The target was deoxyribonuclease-2-beta.

Target sequence: MPQLCARSRSSEIPSRHFTTLQSAQGQNFLHFAKSDFFLDDIFAAWMAQRLKTHLLTETWQRKRQELPSNCSLPYHVYNIKAIKISRQSYFSSYQDHAKWCISQKGTKNHWTCIGDLNRSPYQAFRSGGFICTQNRHIYHAFQGLVLYYENCSSGW

Starting nanobody, numbered sequentially along the chain: QVQLQESGGGLEQPGGSLRLSCATSGVSITDLDMGWYRQAPGKQRELVATFLAGIIELYADFVEGRFTISRDNAKNTVYLQMNGLRPEDTAVYYCHASEFSPSGVLERDYWGQGTQVTVSS

The predicted pose of the binder on its target:
Amino acid sequence: MPQLCARSRSSEIPSRHFTTLQSAQGQNFLHFAKSDFFLDDIFAAWMAQRLKTHLLTETWQRKRQELPSNCSLPYHVYNIKAIKISRQSYFSSYQDHAKWCISQKGTKNHWTCIGDLNRSPYQAFRSGGFICTQNRHIYHAFQGLVLYYENCSSGW
Amino acid sequence: QVQLQESGGGLEQPGGSLRLSCATSGVSITDLDMGWYRQAPGKQRELVATFLAGIIELYADFVEGRFTISRDNAKNTVYLQMNGLRPEDTAVYYCHASEFSPSGVLERDYWGQGTQVTVSS
């Protein structure tokens, strides 16, 4: 058995791990963690479905290395394409190395997740994860950054 | 064998209140994502409220603060307190549970038989 296969068998049961974390003040957070053996889009295949909400994702998008917005599952994932710094200035997601997502506007659950994975095919082979909160103030701060996002009907 | 038994449905006037109960056997409710879905005639079943990871409350937007999910671990029972009832809340309400593996993979879904809630003027 190859060393990689042997390592996989000994630790393979948890290709992903979902836990609740608490702050010192008792506020609950969710932690989504994946190993490099979870070979799928963490946003579409897991986070959106487990949180039961559509997600808008802002991650570094490279041409030819990006996943399109995905509406093939009950809870959709949309790519943010630009964020606004002020009323007259913005940042293209191609220039932004941040990695976050929020629940779609109009829901009362107000999810914000921050992590270390881009939404790309290459990142499927990387360990990482996201920490999520329902703090309304954090949600509104991030929601205010969204200039526009890629809808699934855009032809991707 | 996991079993979910709903009760507490009935007929109510607009603005009234009902409390739904879901008595659970065969597993501890603290090990499940548990909550409530509803289905009106001709419509798809939709989330009303649920506990996520056994502790975090999620509510559908249409709830608008009128419903509260709660639980009693000693009775192994989950509740839905429904206040400010409206005619559009008329539906069959289903208790639902999801059982996840330690690695966070969905193992099973469980559904109760449903309890009818009717809100009429």
């Amino acid at each position: 058995m190859p060393q990689l296969c042997a390592r996989s068998r000994s630790s393979e049961i948890p290709s992903r791990h979902f836990t609740t974390l608490q702050s010192a003040q008792g506020q609950n957070f969710l932690h989504f963690a994946k190993s490099d053996f979870f070979l799928d889009d963490i946003f579409a295949a897991w986070m959106a479905q487990r949180l039961k909400t559509h997600l808008l994702t802002e991650t570094w998008q490279r041409k030819r290395q990006e996943l399109p917005s995905n509406c093939s599952l009950p809870y959709h994932v949309y790519n943010i394409k630009a964020i606004k710094i002020s009323r007259q200035s913005y940042f293209s997601s191609y220039q932004d190395h941040a990695k976050w997502c929020i629940s779609q506007k109009g829901t009362k659950n107000h999810w914000t997740c921050i992590g270390d994975l881009n939404r790309s095919p290459y990142q499927a082979f990387r360990s990482g994860g996201f920490i999520c909160t329902q703090n309304r103030h954090i949600y509104h701060a991030f929601q205010g950054l969204v200039l526009y996002y890629e809808n699934c009907s855009s032809g991707w | 064998q996991v079993q979910l038994q709903e009760s507490g449905g009935g007929l109510e006037q607009p603005g009234g209140s009902l409390r739904l109960s879901c008595a659970t056997s065969g597993v501890s409710i603290t090990d499940l994502d548990m909550g409530w879905y509803r289905q009106a005639p001709g419509k798809q079943r939709e989330l009303v409220a649920t506990f996520l990871a056994g502790i975090i409350e999620l509510y559908a937007d249409f709830v608008e603060g009128r419903f509260t999910i709660s639980r009693d671990n000693a009775k192994n029972t989950v509740y839905l307190q429904m206040n400010g009832l409206r005619p559009e809340d008329t539906a069959v309400y289903y208790c639902h549970a999801s059982e996840f593996s330690p690695s966070g993979v969905l193992e099973r879904d469980y559904w109760g038989q449903g309890t009818q809630v009717t809100v009429s003027s």

All structures and binding outcomes here came from computation, not measurement.

The first step put glycine in place of the binder's Ile55 and tyrosine in place of Phe100, greatly loosening its predicted grip. In the starting design, the initial reference, Ile55 in CDR2 rested against the target's Thr20, and Phe100 in CDR3 against its Arg50. The variant could not be placed reliably. Glycine removed a hydrophobic side chain and tyrosine added a hydroxyl, and either could have been responsible.

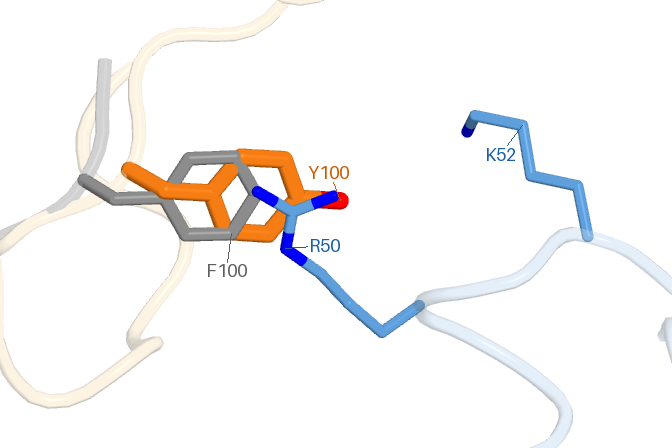
Tyrosine in place of Phe100 near the target's Arg50 and Lys52, with the old side chain gray, the new one orange and target residues blue. The close-ups each come from a single predicted structure, whose polar contacts are dashed; the description keeps to bonds found in a majority of the models.

Next, methionine in place of Ile56 and threonine in place of Val105 seemed to help predicted binding. Met56 kept isoleucine's contacts with the target's Asn28, Leu30 and Trp111 and added Gln134, plausibly through its longer, flexible chain. Position 105 still only grazed the target's Arg16. Backbone hydrogen bonds appeared from the binder's Glu57, Pro102 and Gly104 to the target's Gln134, Phe18 and Arg16, respectively, although Ser103 left the target's Pro14. This variant became the reference.

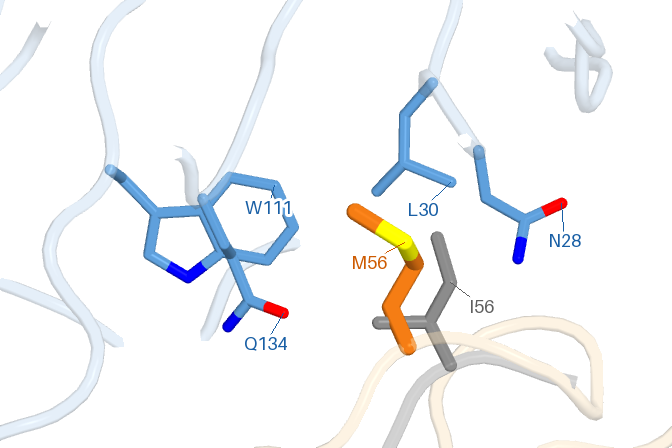
Methionine in place of Ile56, with the target's Asn28, Leu30, Trp111 and Gln134.

With tryptophan in place of Leu52 and glutamate in place of Gly104, the binder was predicted to bind far less strongly than the reference. Leu52 had nestled against the target's Leu51 and Trp111, where an indole might have been too bulky. Gly104 had bonded to the target's Arg16 through its backbone, which any side chain might have constrained. No dependable model emerged to test either idea.

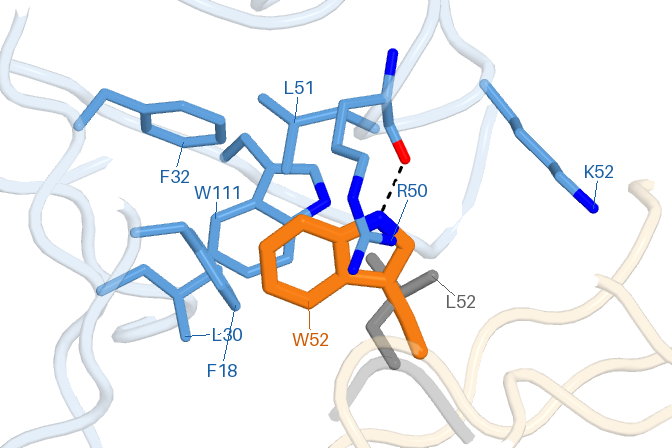
Tryptophan in place of Leu52, with the target's Leu30, Arg50, Leu51 and Trp111.

In simulations, the variant with glutamine in place of Ile55 and tyrosine in place of Gly104 bound far less favorably, and its position was uncertain. Glutamine put a polar amide where isoleucine had lain against the target's Thr20 and Asn28, while tyrosine added a large ring at the backbone link to its Arg16.

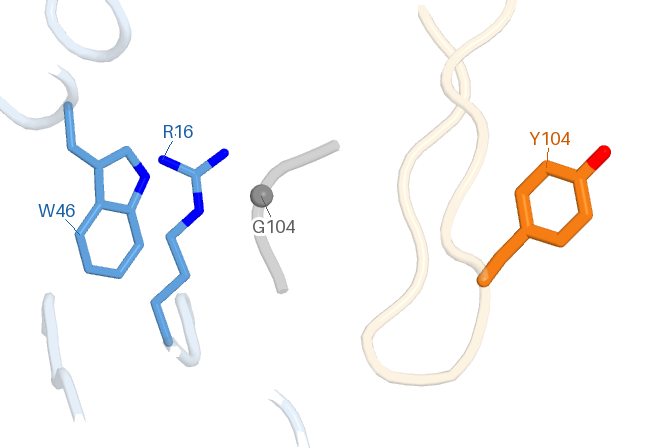
Tyrosine in place of Gly104, overlaid on the earlier pose, with the target's Arg16 and Trp46.

Serine in place of Met56, glutamate in place of Phe100 and asparagine in place of Pro102 together yielded a looser predicted binder. Of methionine's partners on the target, the small serine kept only Trp111. Glu100 formed salt bridges with the target's Arg16 and Arg50, and Asn102 touched its His17 while keeping the bond to Phe18. These gains apparently could not offset the lost packing and a lost backbone bond from the binder's Ser103 to Arg16.

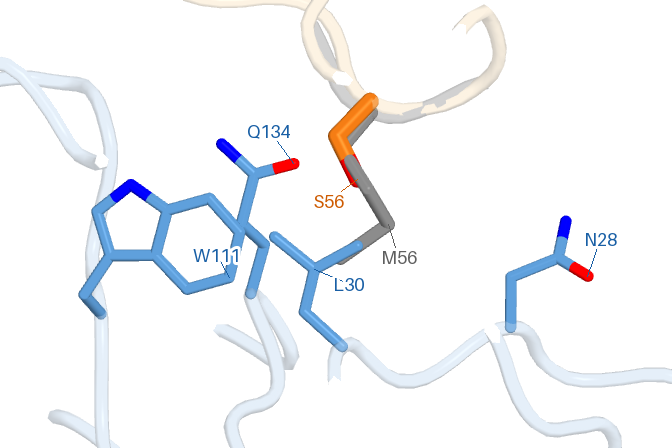
Serine in place of Met56, with the target's Asn28, Leu30, Trp111 and Gln134.

Grafting on serine in place of Ala53 and phenylalanine in place of Ile55 sharply weakened the predicted grip, leaving no trustworthy arrangement of the complex. Ala53 had sat against the target's Phe18, perhaps a poor setting for a hydroxyl. Phenylalanine kept position 55 hydrophobic, but its flat ring might have fitted badly by the target's Thr20 and Asn28.

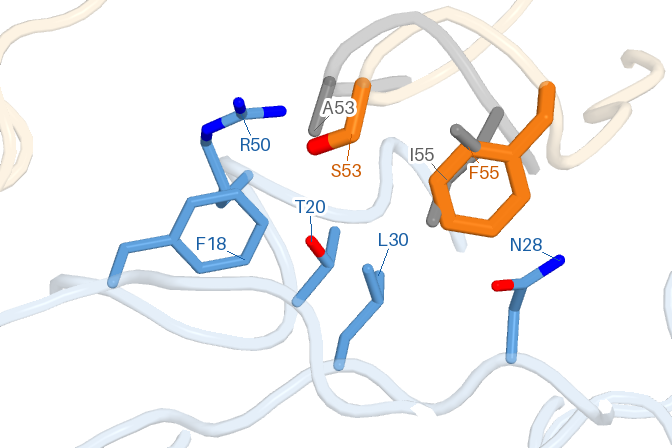
Serine in place of Ala53 and phenylalanine in place of Ile55, with the target's Phe18, Thr20 and Asn28.

Valine in place of Leu58, with arginine in place of Pro102, appeared to benefit binding in the model. The shorter valine traded contacts with the target's Lys52 and Asn109 for one with Trp111, which the binder's Leu52 ceased to touch. Arg102 reached the target's His17 and preserved the backbone bond to Phe18. Either substitution could have supplied the gain, and both entered the reference.

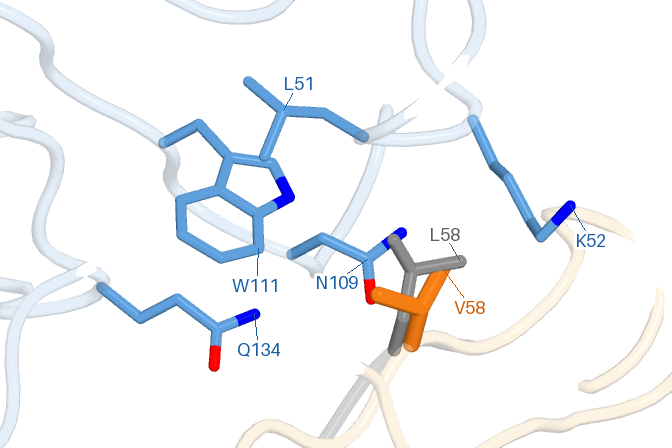
Valine in place of Leu58, with the target's Lys52, Asn109 and Trp111.

The variant with lysine in place of Arg102 and phenylalanine in place of Ser103 was expected to bind about as strongly as the reference. Backbone bonds to the target's Phe18 and Arg16 gave way to one between Lys102 and its His17, while Phe103 leaned on its Pro14. The binder's Tyr37 also gained a hydrogen bond to the target's Lys52. The exchanges seemed to balance, and the reference stayed.

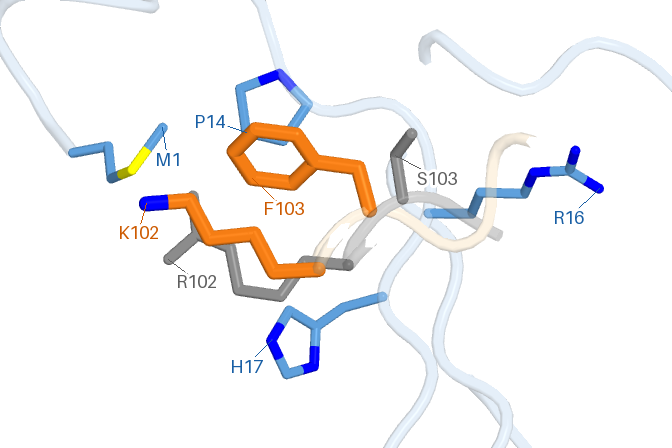
Lysine in place of Arg102 and phenylalanine in place of Ser103, with the target's Pro14, Arg16 and His17.

Simulated with glycine in place of Asp33 and lysine in place of Arg102, the binder bound far less favorably and had no well-defined placement. Asp33 in CDR1 had formed a salt bridge with the target's Arg50. Because Lys102 had been tolerated in the previous step, the missing carboxylate was the likelier cause, although it was not tested alone.

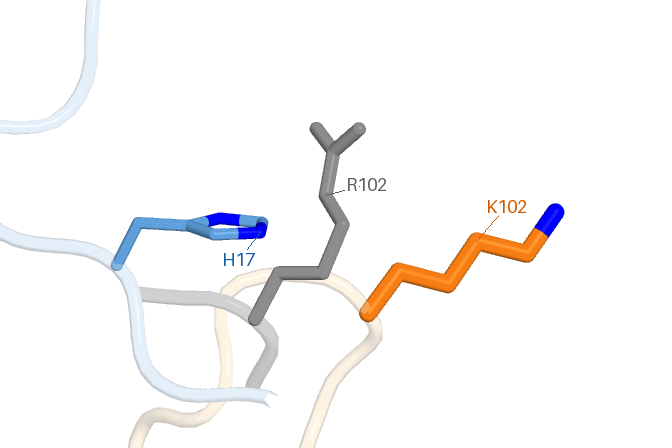
Lysine in place of Arg102, overlaid on the earlier pose, with the target's His17.

Applying lysine in place of Met56 and valine in place of Phe100 gave a much looser predicted binder, without a reliable model of its contacts. Lysine brought a charge to the site beside the target's Leu30 and Trp111, where burial would probably be costly. Valine offered less surface than phenylalanine to cover the target's Arg50.

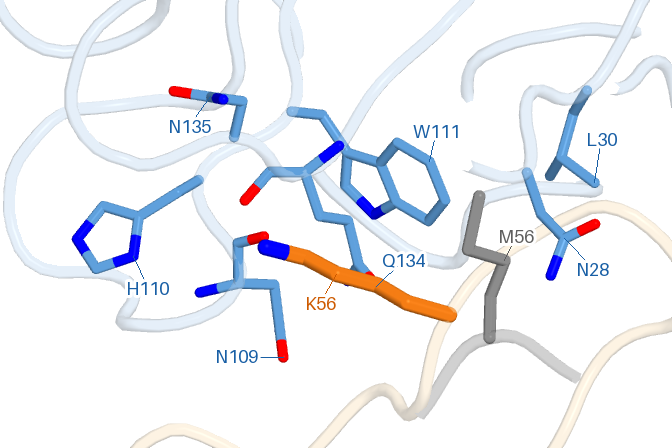
Lysine in place of Met56, overlaid on the earlier pose, with the target's Asn28, Leu30, Trp111 and Gln134.

Introducing arginine in place of Leu52, leucine in place of Phe100 and asparagine in place of Ser103 greatly loosened the modelled grip. Leu52 had touched the target's Leu51 and Lys52, so arginine might have met repulsion from that lysine and nearby Arg50. The ring against Arg50 was also gone, and the residue bonding to the target's Arg16 had changed. With the complex unresolved, these effects could not be separated.

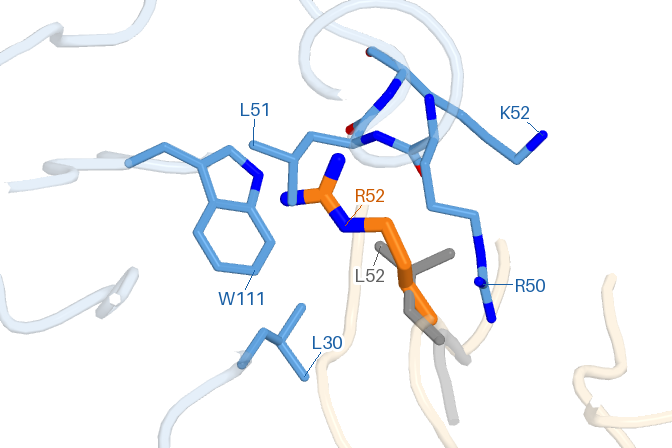
Arginine in place of Leu52, overlaid on the earlier pose, with the target's Arg50, Leu51 and Lys52.

Methionine in place of Phe100, with glutamine in place of Arg102, seemed to hurt predicted binding. Met100 still lay against the target's Arg50, and Gln102 kept arginine's contacts while adding a hydrogen bond to the target's His17. The contacts alone did not explain the decline, though methionine could not have offered the cation–π attraction possible between a ring and arginine.

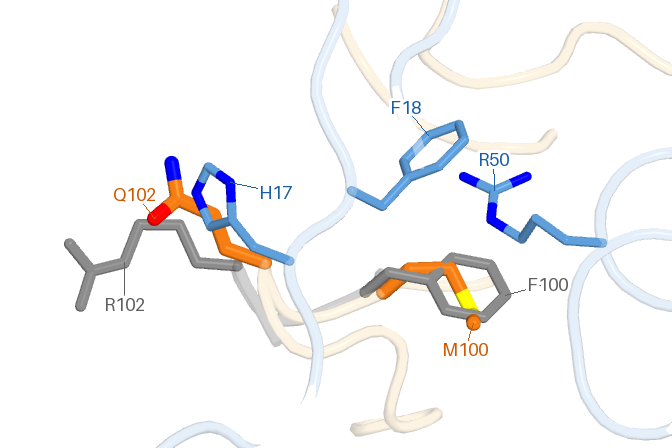
Methionine in place of Phe100 and glutamine in place of Arg102, with the target's His17, Phe18 and Arg50.

With isoleucine in place of both Met34 and Leu52, and glutamate in place of Ser98, the binder was predicted to bind more strongly. Position 98, previously without a steady partner, now formed a salt bridge with the target's Lys52, a plausible source of the gain. Ile52 kept the target's Leu51 and exchanged its Lys52 for Arg50, while position 34 still made no lasting contact. All three substitutions passed into the reference, their individual contributions unknown.

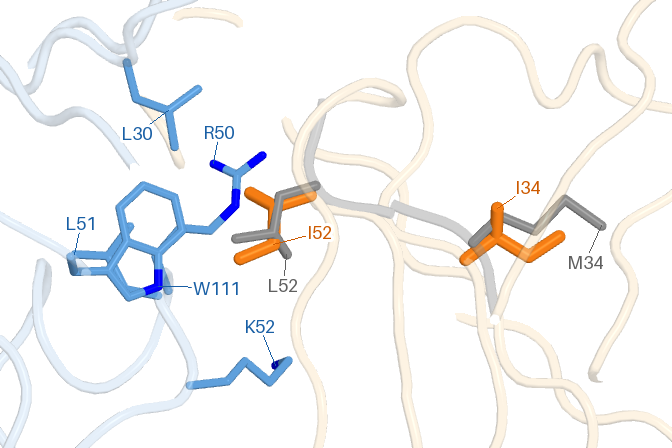
Isoleucine in place of Leu52 and Met34, with the target's Arg50, Leu51 and Lys52.

In simulations, tryptophan in place of Ile55 and leucine in place of Glu57 made binding less favorable. Trp55 touched the target's Asn28 but lost Thr20, suggesting a poorer fit for the large ring. Leu57 retained the bond to the target's Gln134, as a backbone interaction allowed, but the binder's Ser103 lost its bond to the target's Arg16.

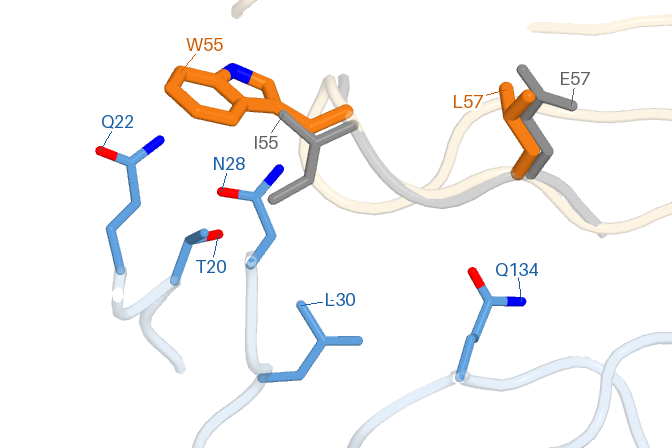
Tryptophan in place of Ile55 and leucine in place of Glu57, with the target's Thr20, Asn28 and Gln134.

Leucine in place of Ile55 and alanine in place of Phe100 yielded a looser predicted binder. Leu55 kept the target's Thr20 but lost Asn28, hinting that branching mattered as well as size. Ala100 scarcely reached the target's Arg50, and the binder's Met56 lost a contact with the target's Phe29.

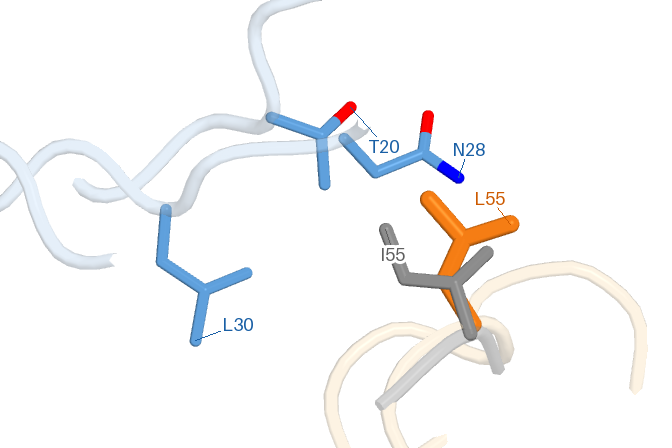
Leucine in place of Ile55, with the target's Thr20, Asn28 and Leu30.

The best design was therefore the reference carrying Ile34, Ile52, Met56, Val58, Glu98, Arg102 and Thr105. It was predicted to bind far better than the starting nanobody, with a confidently modelled interface.

Final sequence: QVQLQESGGGLEQPGGSLRLSCATSGVSITDLDIGWYRQAPGKQRELVATFIAGIMEVYADFVEGRFTISRDNAKNTVYLQMNGLRPEDTAVYYCHAEEFSRSGTLERDYWGQGTQVTVSS

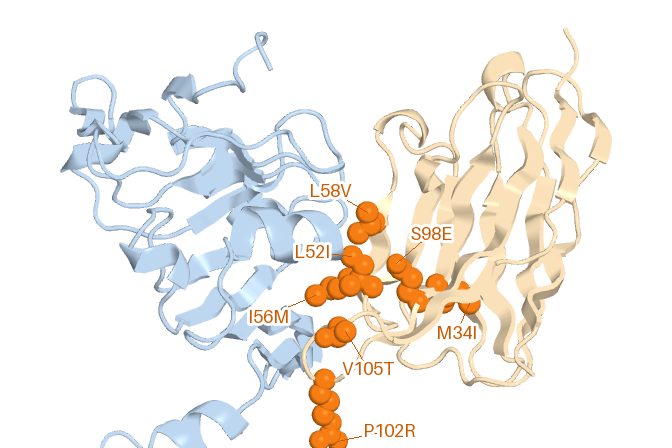
The whole final complex, with the target pale blue, the binder pale orange and side chains differing from the start as orange spheres.

The predictions favored a binder with compact, uncharged side chains in CDR2: Ile52 against the target's Arg50 and Leu51, Ala53 against Phe18, Ile55 across Thr20 and Asn28, and Val58 by Asn109 and Trp111. The longer Met56 suited the target's patch around Leu30, Trp111 and Gln134. The target's Arg50 was best met by the binder's Asp33 and Phe100, and its Lys52 by Glu98. Backbone bonds from binder positions 57, 59 and 102–104 to the target's Gln134, Asn109, Phe18 and Arg16 completed the interface, with some side-chain freedom at 102 and 103.

Although substitutions were always tested in combination, the predictions argued against bulk or positive charge at binder position 52, serine or lysine at 56, and replacing Asp33, Ile55, Phe100 or Gly104.